# Side-chain recognition between a minibinder and HypA

The target is hydrogenase maturation factor HypA from Poribacteria bacterium.

Target sequence: MHELSVAQEIARTVLRIASEKGAKGITRIEVEVGKLTFLGIDQLRFWLEACLEGTIGAGSKLVFREIDPVVRCRTCGYEGGIKEVEVDPALHLMLPSLECPTCGSTDVEIVSGRDCLIRRVELSI

Starting binder sequence: EEYKKLKFSRKELYRFFKRVFVKLFKKGIELSIEQLEEIDDALYDILRIIKRSKDGTVEIAVSDSGEVKFNGKVREVSDFIRNFIKLGFELENQ

Predicted starting complex, target first:
Amino acid sequence: MHELSVAQEIARTVLRIASEKGAKGITRIEVEVGKLTFLGIDQLRFWLEACLEGTIGAGSKLVFREIDPVVRCRTCGYEGGIKEVEVDPALHLMLPSLECPTCGSTDVEIVSGRDCLIRRVELSI
Amino acid sequence: EEYKKLKFSRKELYRFFKRVFVKLFKKGIELSIEQLEEIDDALYDILRIIKRSKDGTVEIAVSDSGEVKFNGKVREVSDFIRNFIKLGFELENQ
């Protein structure tokens, strides 16, 4: 739902880095996308390409990696991945279950998988 | 009241939105987070109309007074989205 604002922030950040380094271009941007952001990768790519158009980042290779959630259960101490549950069988729609897979507690901390982070930026100097 | 009308496939709609956004960006117009979210929400809403259509298209109509219609039905949009769409129609005329 918020792919454009995320894309603009990514573009602003990578262009600032390129400017600070005196780069002539950006050749590659690697982004880690947590599954709990619910960002659409195709939509995010579309808007990021639009935000870079006409800048030194135009034509950059955009790489997106989806990151599975990791949770920590405060009840039993489980730390690891979570299950997806089918919420609409007619649509085959699967969503993350925020319950501990071991004990079923909902008292879990999300350790990772809810952020969108710039992992790597490759520049041409 | 006269309406300018354009019919969009999914691909044409993406191009239409991109052209307006890039035009605003090149003019140095700084959009708020809320305005960026409005653009994204509008695009998703119109894509849903296309997905539900039989021919994979949507007709968007805009009057001189700024009334916006999707497939002949008036759609309430914010002043910002109305102007965004109007600018898109102007760019398609070039």
């Amino acid at each position: 739902m918020h792919e454009l604002s995320v894309a603009q922030e990514i573009a602003r950040t990578v262009l600032r880095i390129a400017s600070e380094k005196g780069a002539k271009g950006i050749t590659r941007i690697e982004v880690e996308v947590g599954k709990l952001t619910f960002l659409g990768i195709d939509q995010l790519r579309f808007w990021l390409e639009a935000c870079l158009e006409g800048t030194i980042g135009a034509g950059s290779k955009l790489v997106f990696r989806e990151i599975d959630p990791v949770v920590r259960c405060r009840t039993c101490g489980y730390e690891g991945g979570i299950k997806e549950v089918e919420v609409d069988p007619a649509l085959h729609l699967m969503l993350p279950s925020l319950e501990c897979p071991t004990c079923g507690s909902t008292d879990v901390e999300i350790v990772s998988g809810r952020d969108c982070l710039i992992r790597r930026v490759e520049l041409s100097i | 009241e006269e309406y300018k009308k354009l019919k969009f496939s999914r691909k044409e709609l993406y191009r239409f939105f991109k052209r307006v956004f890039v035009k605003l960006f090149k003019k140095g117009i700084e959009l708020s987070i809320e305005q960026l979210e409005e653009i994204d929400d509008a695009l998703y809403d119109i894509l849903r109309i296309i997905k539900r259509s039989k021919d994979g298209t949507v007709e968007i109509a805009v009057s001189d007074s700024g009334e916006v219609k999707f497939n002949g039905k008036v759609r309430e949009v914010s002043d910002f989205i109305r102007n965004f769409i109007k600018l898109g129609f102007e760019l398609e005329n070039q």

All structures here, and all judgments of stronger, weaker or unchanged binding, are computed rather than measured.

## Candidate 1

With Y14M, L31N and D40L, predicted binding deteriorates sharply versus the starting design, which remains the template, the best design so far. Binder D40 hydrogen-bonds to the target's E3–L4 backbone, Q43 and W47, and binder Y14 also bonds to Q43. The candidate has no reliable pose, but losing these polar groups is a plausible cause.

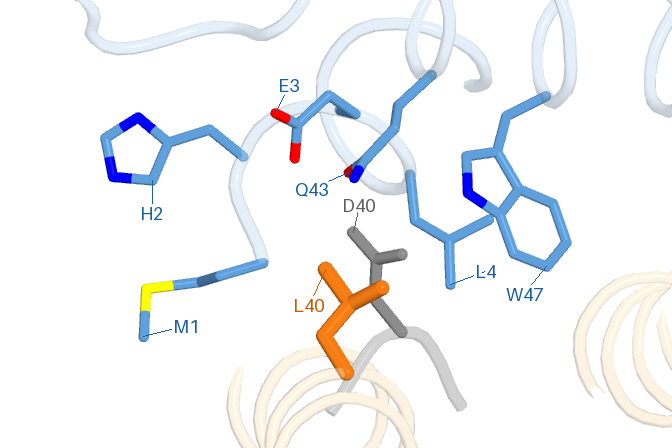
D40L beside target E3, L4, Q43 and W47, with the old side chain gray, the new orange and target residues blue. Only one of the repeated predictions is pictured each time, with dashes for its possible hydrogen bonds; the text follows the consensus of the predictions, so the two can differ.

## Candidate 2

The combination V22L, L36A and Y44R is predicted to enhance affinity, and becomes the template. A36 keeps target L4 and S5 but releases Q8, while L22 still touches target E53. R44 trades tyrosine's contacts with target E3 and Q43 for M1. Binder F17 now reaches target W47, and binder L31 gains a backbone hydrogen bond to target R12. The smaller alanine may let the helices settle differently, though no swap is isolated.

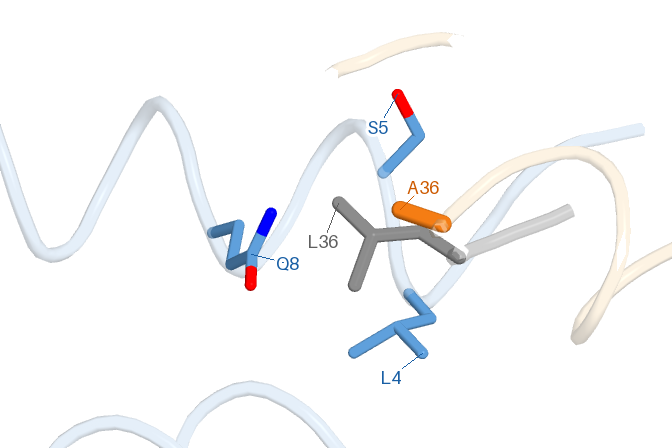
L36A beside target L4, S5 and Q8.

## Candidate 3

The binder bearing F21L, E37K and D41Q is expected to engage the target far less tightly than the template does. F21 spans target L4, W47, A50 and C51, whereas leucine reaches only W47, probably underfilling this hydrophobic patch. K37 still rests against target H2, but Q41 loses aspartate's hydrogen bond to it.

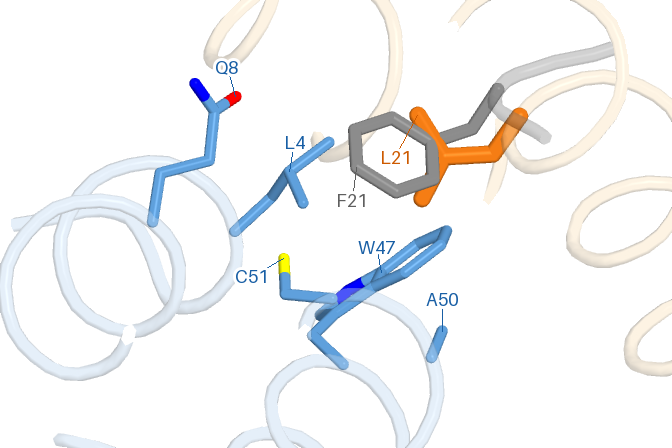
F21L beside target L4, W47, A50 and C51.

## Candidate 4

In silico, affinity with F21V, F25V and S32N declines steeply. V21 likewise retains only target W47, V25 loses target T55, and N32 gives up a glancing contact with target Q8. Valine seems too short to replace these rings.

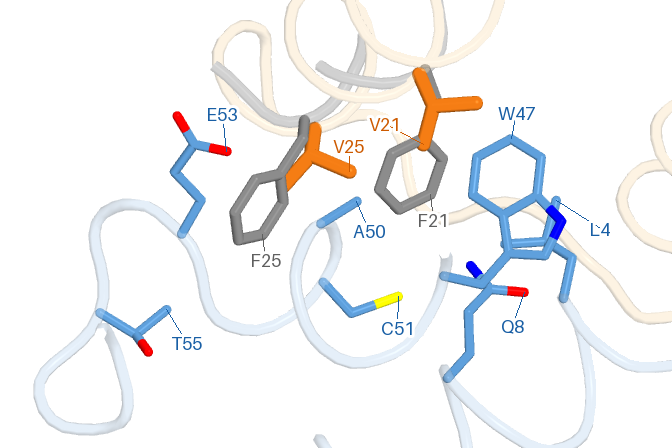
F21V and F25V beside target L4, W47, C51 and T55.

## Candidate 5

Where R10E, E37D and D40N are made, predicted affinity is roughly preserved, and the template stays. D37 adds hydrogen bonds to target S5 and the H2 backbone. N40 replaces a like-charge approach to target E3 with a hydrogen bond, but forfeits bonds to the E3 and S5 backbone. E10 loses a faint contact with target Q43. Gains and losses may cancel.

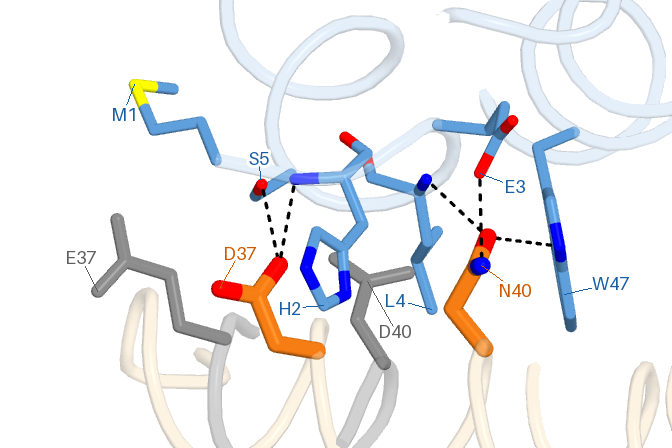
D40N and E37D beside target H2, E3, L4 and S5.

## Candidate 6

With F25L, D40S and R44Y, computed binding deteriorates. L25 loses target T55, and Y44 only grazes target M1 and Q43. Of aspartate's bonds to the target backbone, S40 retains just the one to L4. Contact thins at every swapped site, so the cost cannot be assigned to one.

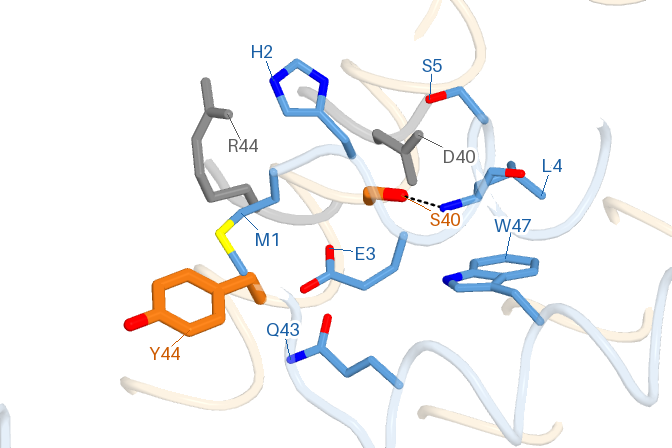
D40S and R44Y beside target M1, E3, L4 and Q43.

## Candidate 7

Together, K18S, E30L and E37V are predicted to reduce affinity greatly, and no dependable pose emerges. Template K18 lies across target F46 and A50 and forms a salt bridge with E53. Serine has neither the reach nor the charge for this, although the other swaps may contribute.

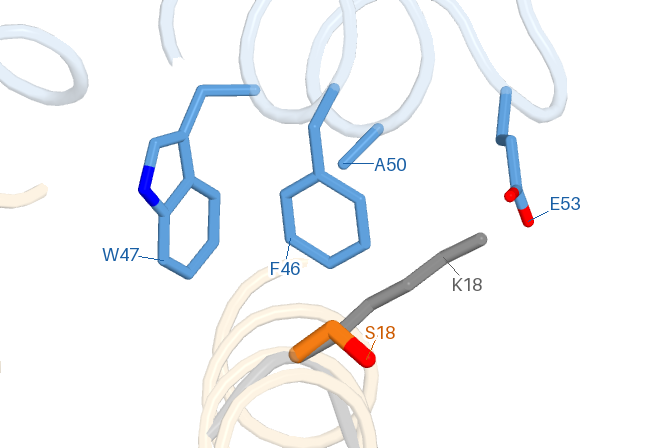
K18S, laid onto the template's pose, beside target F46, A50 and E53.

## Candidate 8

The binder bearing L31N, S32L and A36V is modelled as engaging far less tightly. N31 loses the backbone hydrogen bond to target R12, and L32 finds no lasting partner. V36 keeps target L4 but not S5, suggesting that a branched side chain fits less well than alanine.

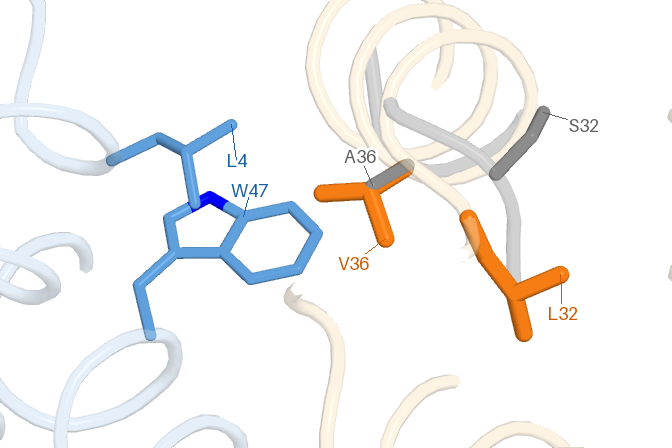
A36V and S32L beside target L4 and W47, with the old binder laid onto the new pose.

## Candidate 9

In silico, affinity with F17M, S32N and E37Y falls far below the template's. M17 merely brushes target W47, where phenylalanine packed, and N32 makes no stable contact. Y37 adds target S5 to its H2 contact, perhaps too little to offset lost aromatic packing.

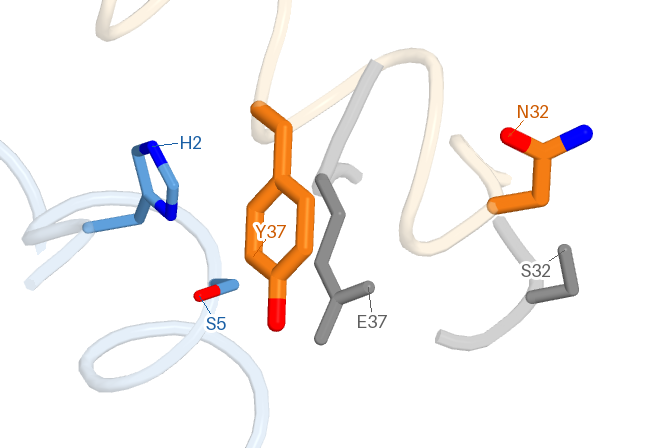
E37Y and S32N with target H2 and S5.

## Candidate 10

Where Y14R, F25R and D40S are made, expected affinity is about level, leaving the template unchanged. R14 still lies against target F46. R25 exchanges packing on target T55 for hydrogen bonds to the C51 and E53 backbone, whose carbonyls suit arginine's donors. S40 removes a negative charge near target E3 but sacrifices some backbone bonding.

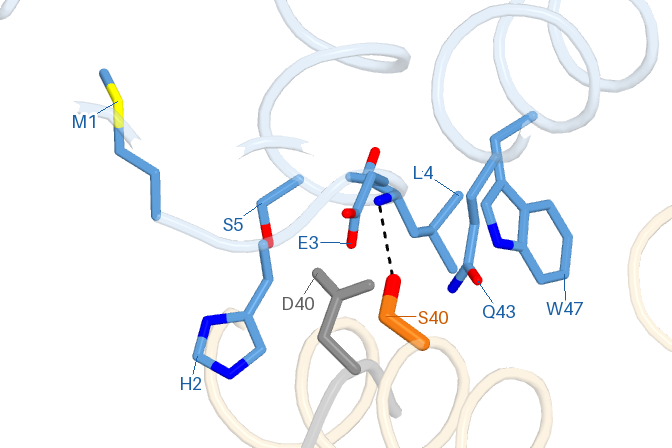
D40S beside target H2, E3, L4 and Q43.

## Candidate 11

With Y14F, E37H and R44M, predicted binding deteriorates. F14 keeps target F46 and adds Q43, while H37 gains a hydrogen bond to target S5. M44, however, loses target M1. Removing a positive charge near the target's acidic E3 may outweigh the gains.

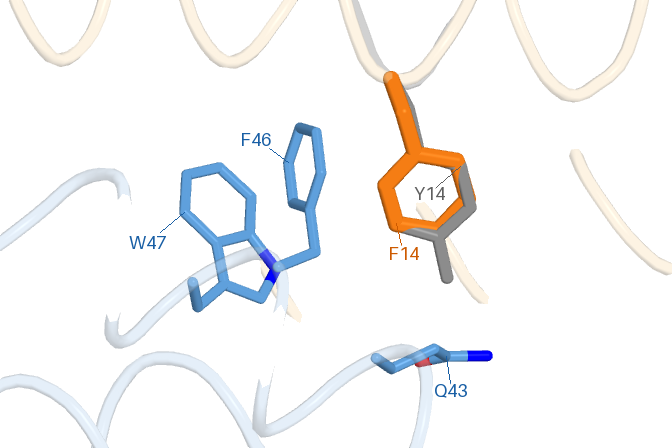
Y14F beside target Q43, F46 and W47.

## Candidate 12

The swaps K18W, F21T and E30P are predicted to reduce affinity severely. With no trustworthy pose, only the old contacts offer clues: tryptophan cannot reproduce lysine's salt bridge to target E53, and threonine offers little surface to the patch around target W47.

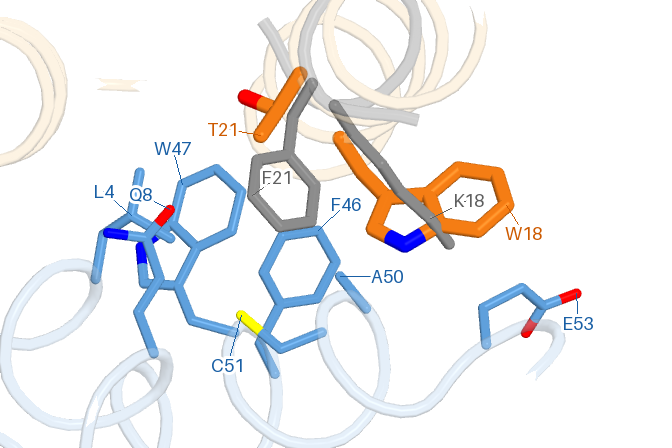
K18W and F21T beside target L4, F46, W47 and E53.

## Candidate 13

The binder bearing F8L, E37N and V62I is expected to engage less tightly. N37 gains hydrogen bonds to target H2 and S5, while binder strand positions 8 and 62 have no persistent target contact before or after. These contacts do not explain the decline.

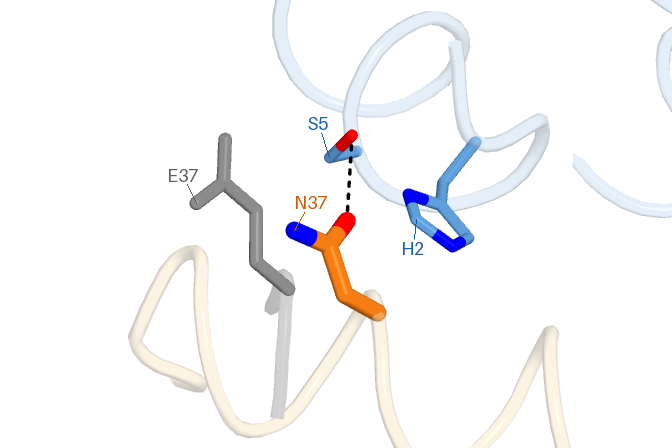
E37N beside target H2 and S5.

## Candidate 14

In silico, affinity with Y14A, F25M and E30S declines sharply. A14 still touches target F46, but M25 leaves target T55 and only skims Q8, and S30 loses a marginal contact with target R12. Binder F17 also parts from target W47, so removing both rings may loosen the first helix's fit.

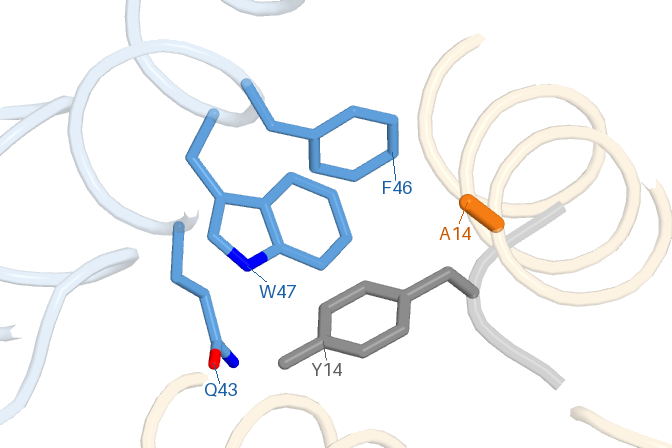
Y14A beside target Q43, F46 and W47.

## Candidate 15

Where K18R, L22V and A36L are made, computed affinity drops steeply. R18 keeps lysine's contacts and adds target E49, V22 still touches target E53, and L36 holds target L4 without S5. The binder's F17 and L31 contacts gained in candidate 2 vanish, hinting that the reversions at 22 and 36 matter, though R18 may share the cost.

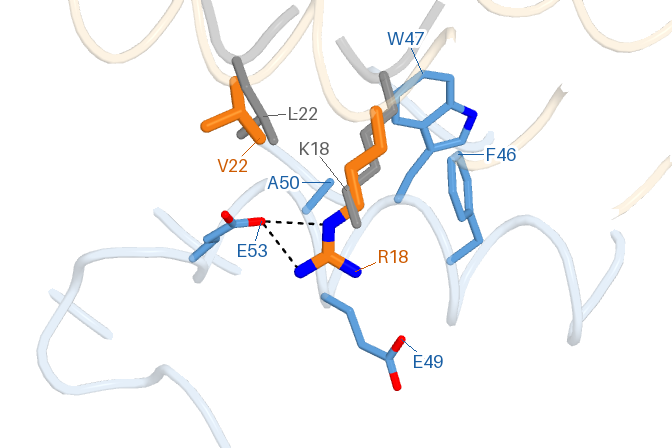
K18R and L22V beside target F46, E49, A50 and E53.

## Candidate 16

With L22R, E30Y and D40H, predicted binding deteriorates greatly, and the pose is uncertain. Template D40 nestles against the backbone of target E3, L4 and S5. Histidine, like leucine earlier, may be too bulky there, although neither is tested alone.

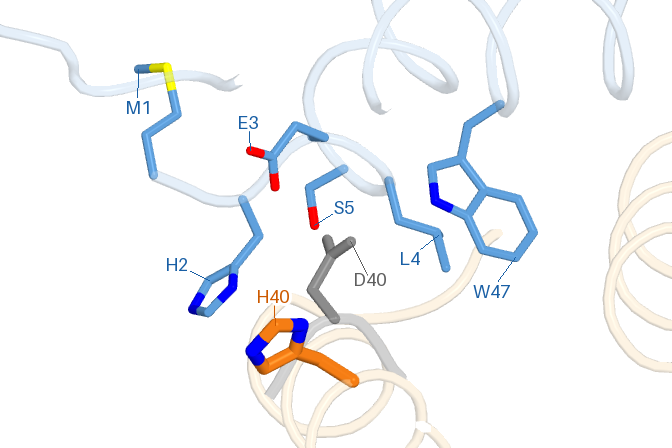
D40H beside target H2, E3, L4 and S5.

## Candidate 17

The combination F25R, E37D and D40S is predicted to enhance affinity, and becomes the template. R25 leaves target T55 to bond with the C51 and E53 backbone. D37 adds hydrogen bonds to target S5 and the H2 backbone. S40 keeps the bond to the target's L4 backbone and touches W47 without repelling E3.

Each swap has appeared before without a net gain. Together they may work because D37 anchors the start of the target's first helix as position 40 gives up part of that role.

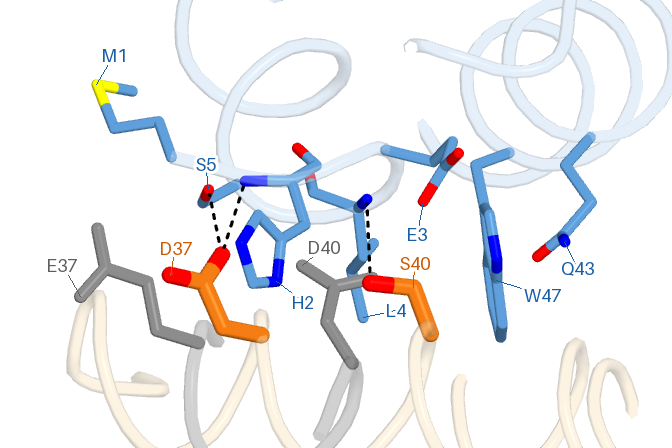
D40S and E37D beside target H2, E3, L4, S5 and W47.

## Candidate 18

The binder bearing F21L, R25Y and L43Y is modelled as engaging less tightly than the new template. L21 loses target A50 and C51. Y25 trades arginine's backbone bonds for a bond to target Q8 and packing on C51, while Y43 keeps target W47 but shifts from F46 to Q43. Poorer coverage of the hydrophobic patch is again a likely factor.

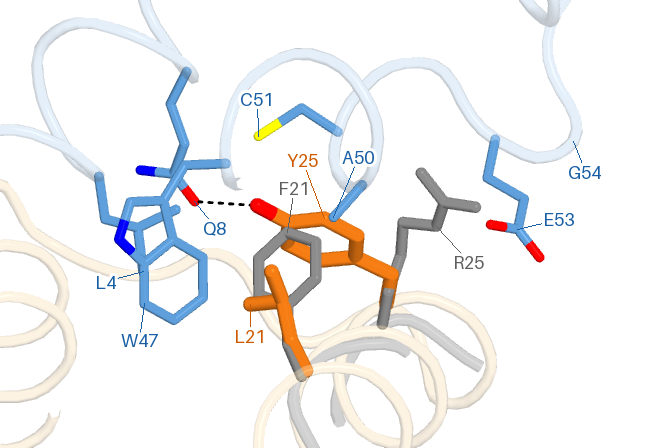
F21L and R25Y beside target L4, Q8, W47, C51 and E53.

## What HypA asks of a binder

Candidate 17 is the best design overall. It carries V22L, F25R, L36A, E37D, D40S and Y44R, and its predicted binding is far better than the starting design's.

Final sequence: EEYKKLKFSRKELYRFFKRVFLKLRKKGIELSIEQADEISDALRDILRIIKRSKDGTVEIAVSDSGEVKFNGKVREVSDFIRNFIKLGFELENQ

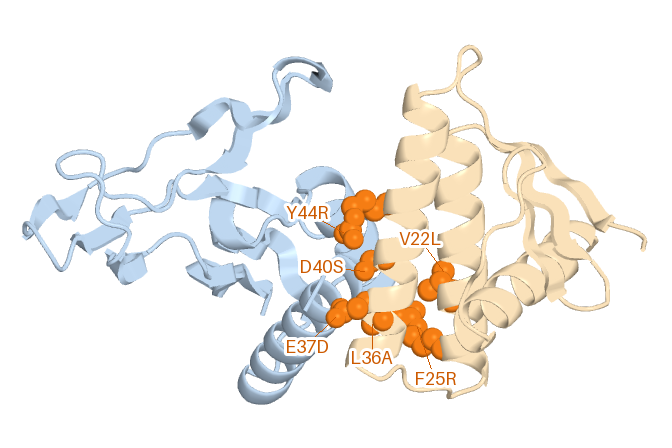
The final complex, with the target pale blue, the binder pale orange and side chains that differ from the start as orange spheres.

The predictions favor hydrophobic cover for target L4, F46, W47, A50 and C51. Binder F21 is central, supported by aromatic Y14 and F17 and aliphatic I39 and L43. Around this core they favor long, positive side chains: binder K18 pairs with target E53, R44 with target E3 and R10 with target D42, while R25 bonds to the target backbone.

Against the target's N-terminus they favor compact binder residues: alanine at 36, a hydrogen-bonding aspartate at 37 and, alongside it, serine at 40.

They argue against shrinking binder F21 or F17, putting bulk at 36 or 40, and removing the charge at 18 or 44. Because every candidate combines swaps, each of these preferences remains an inference.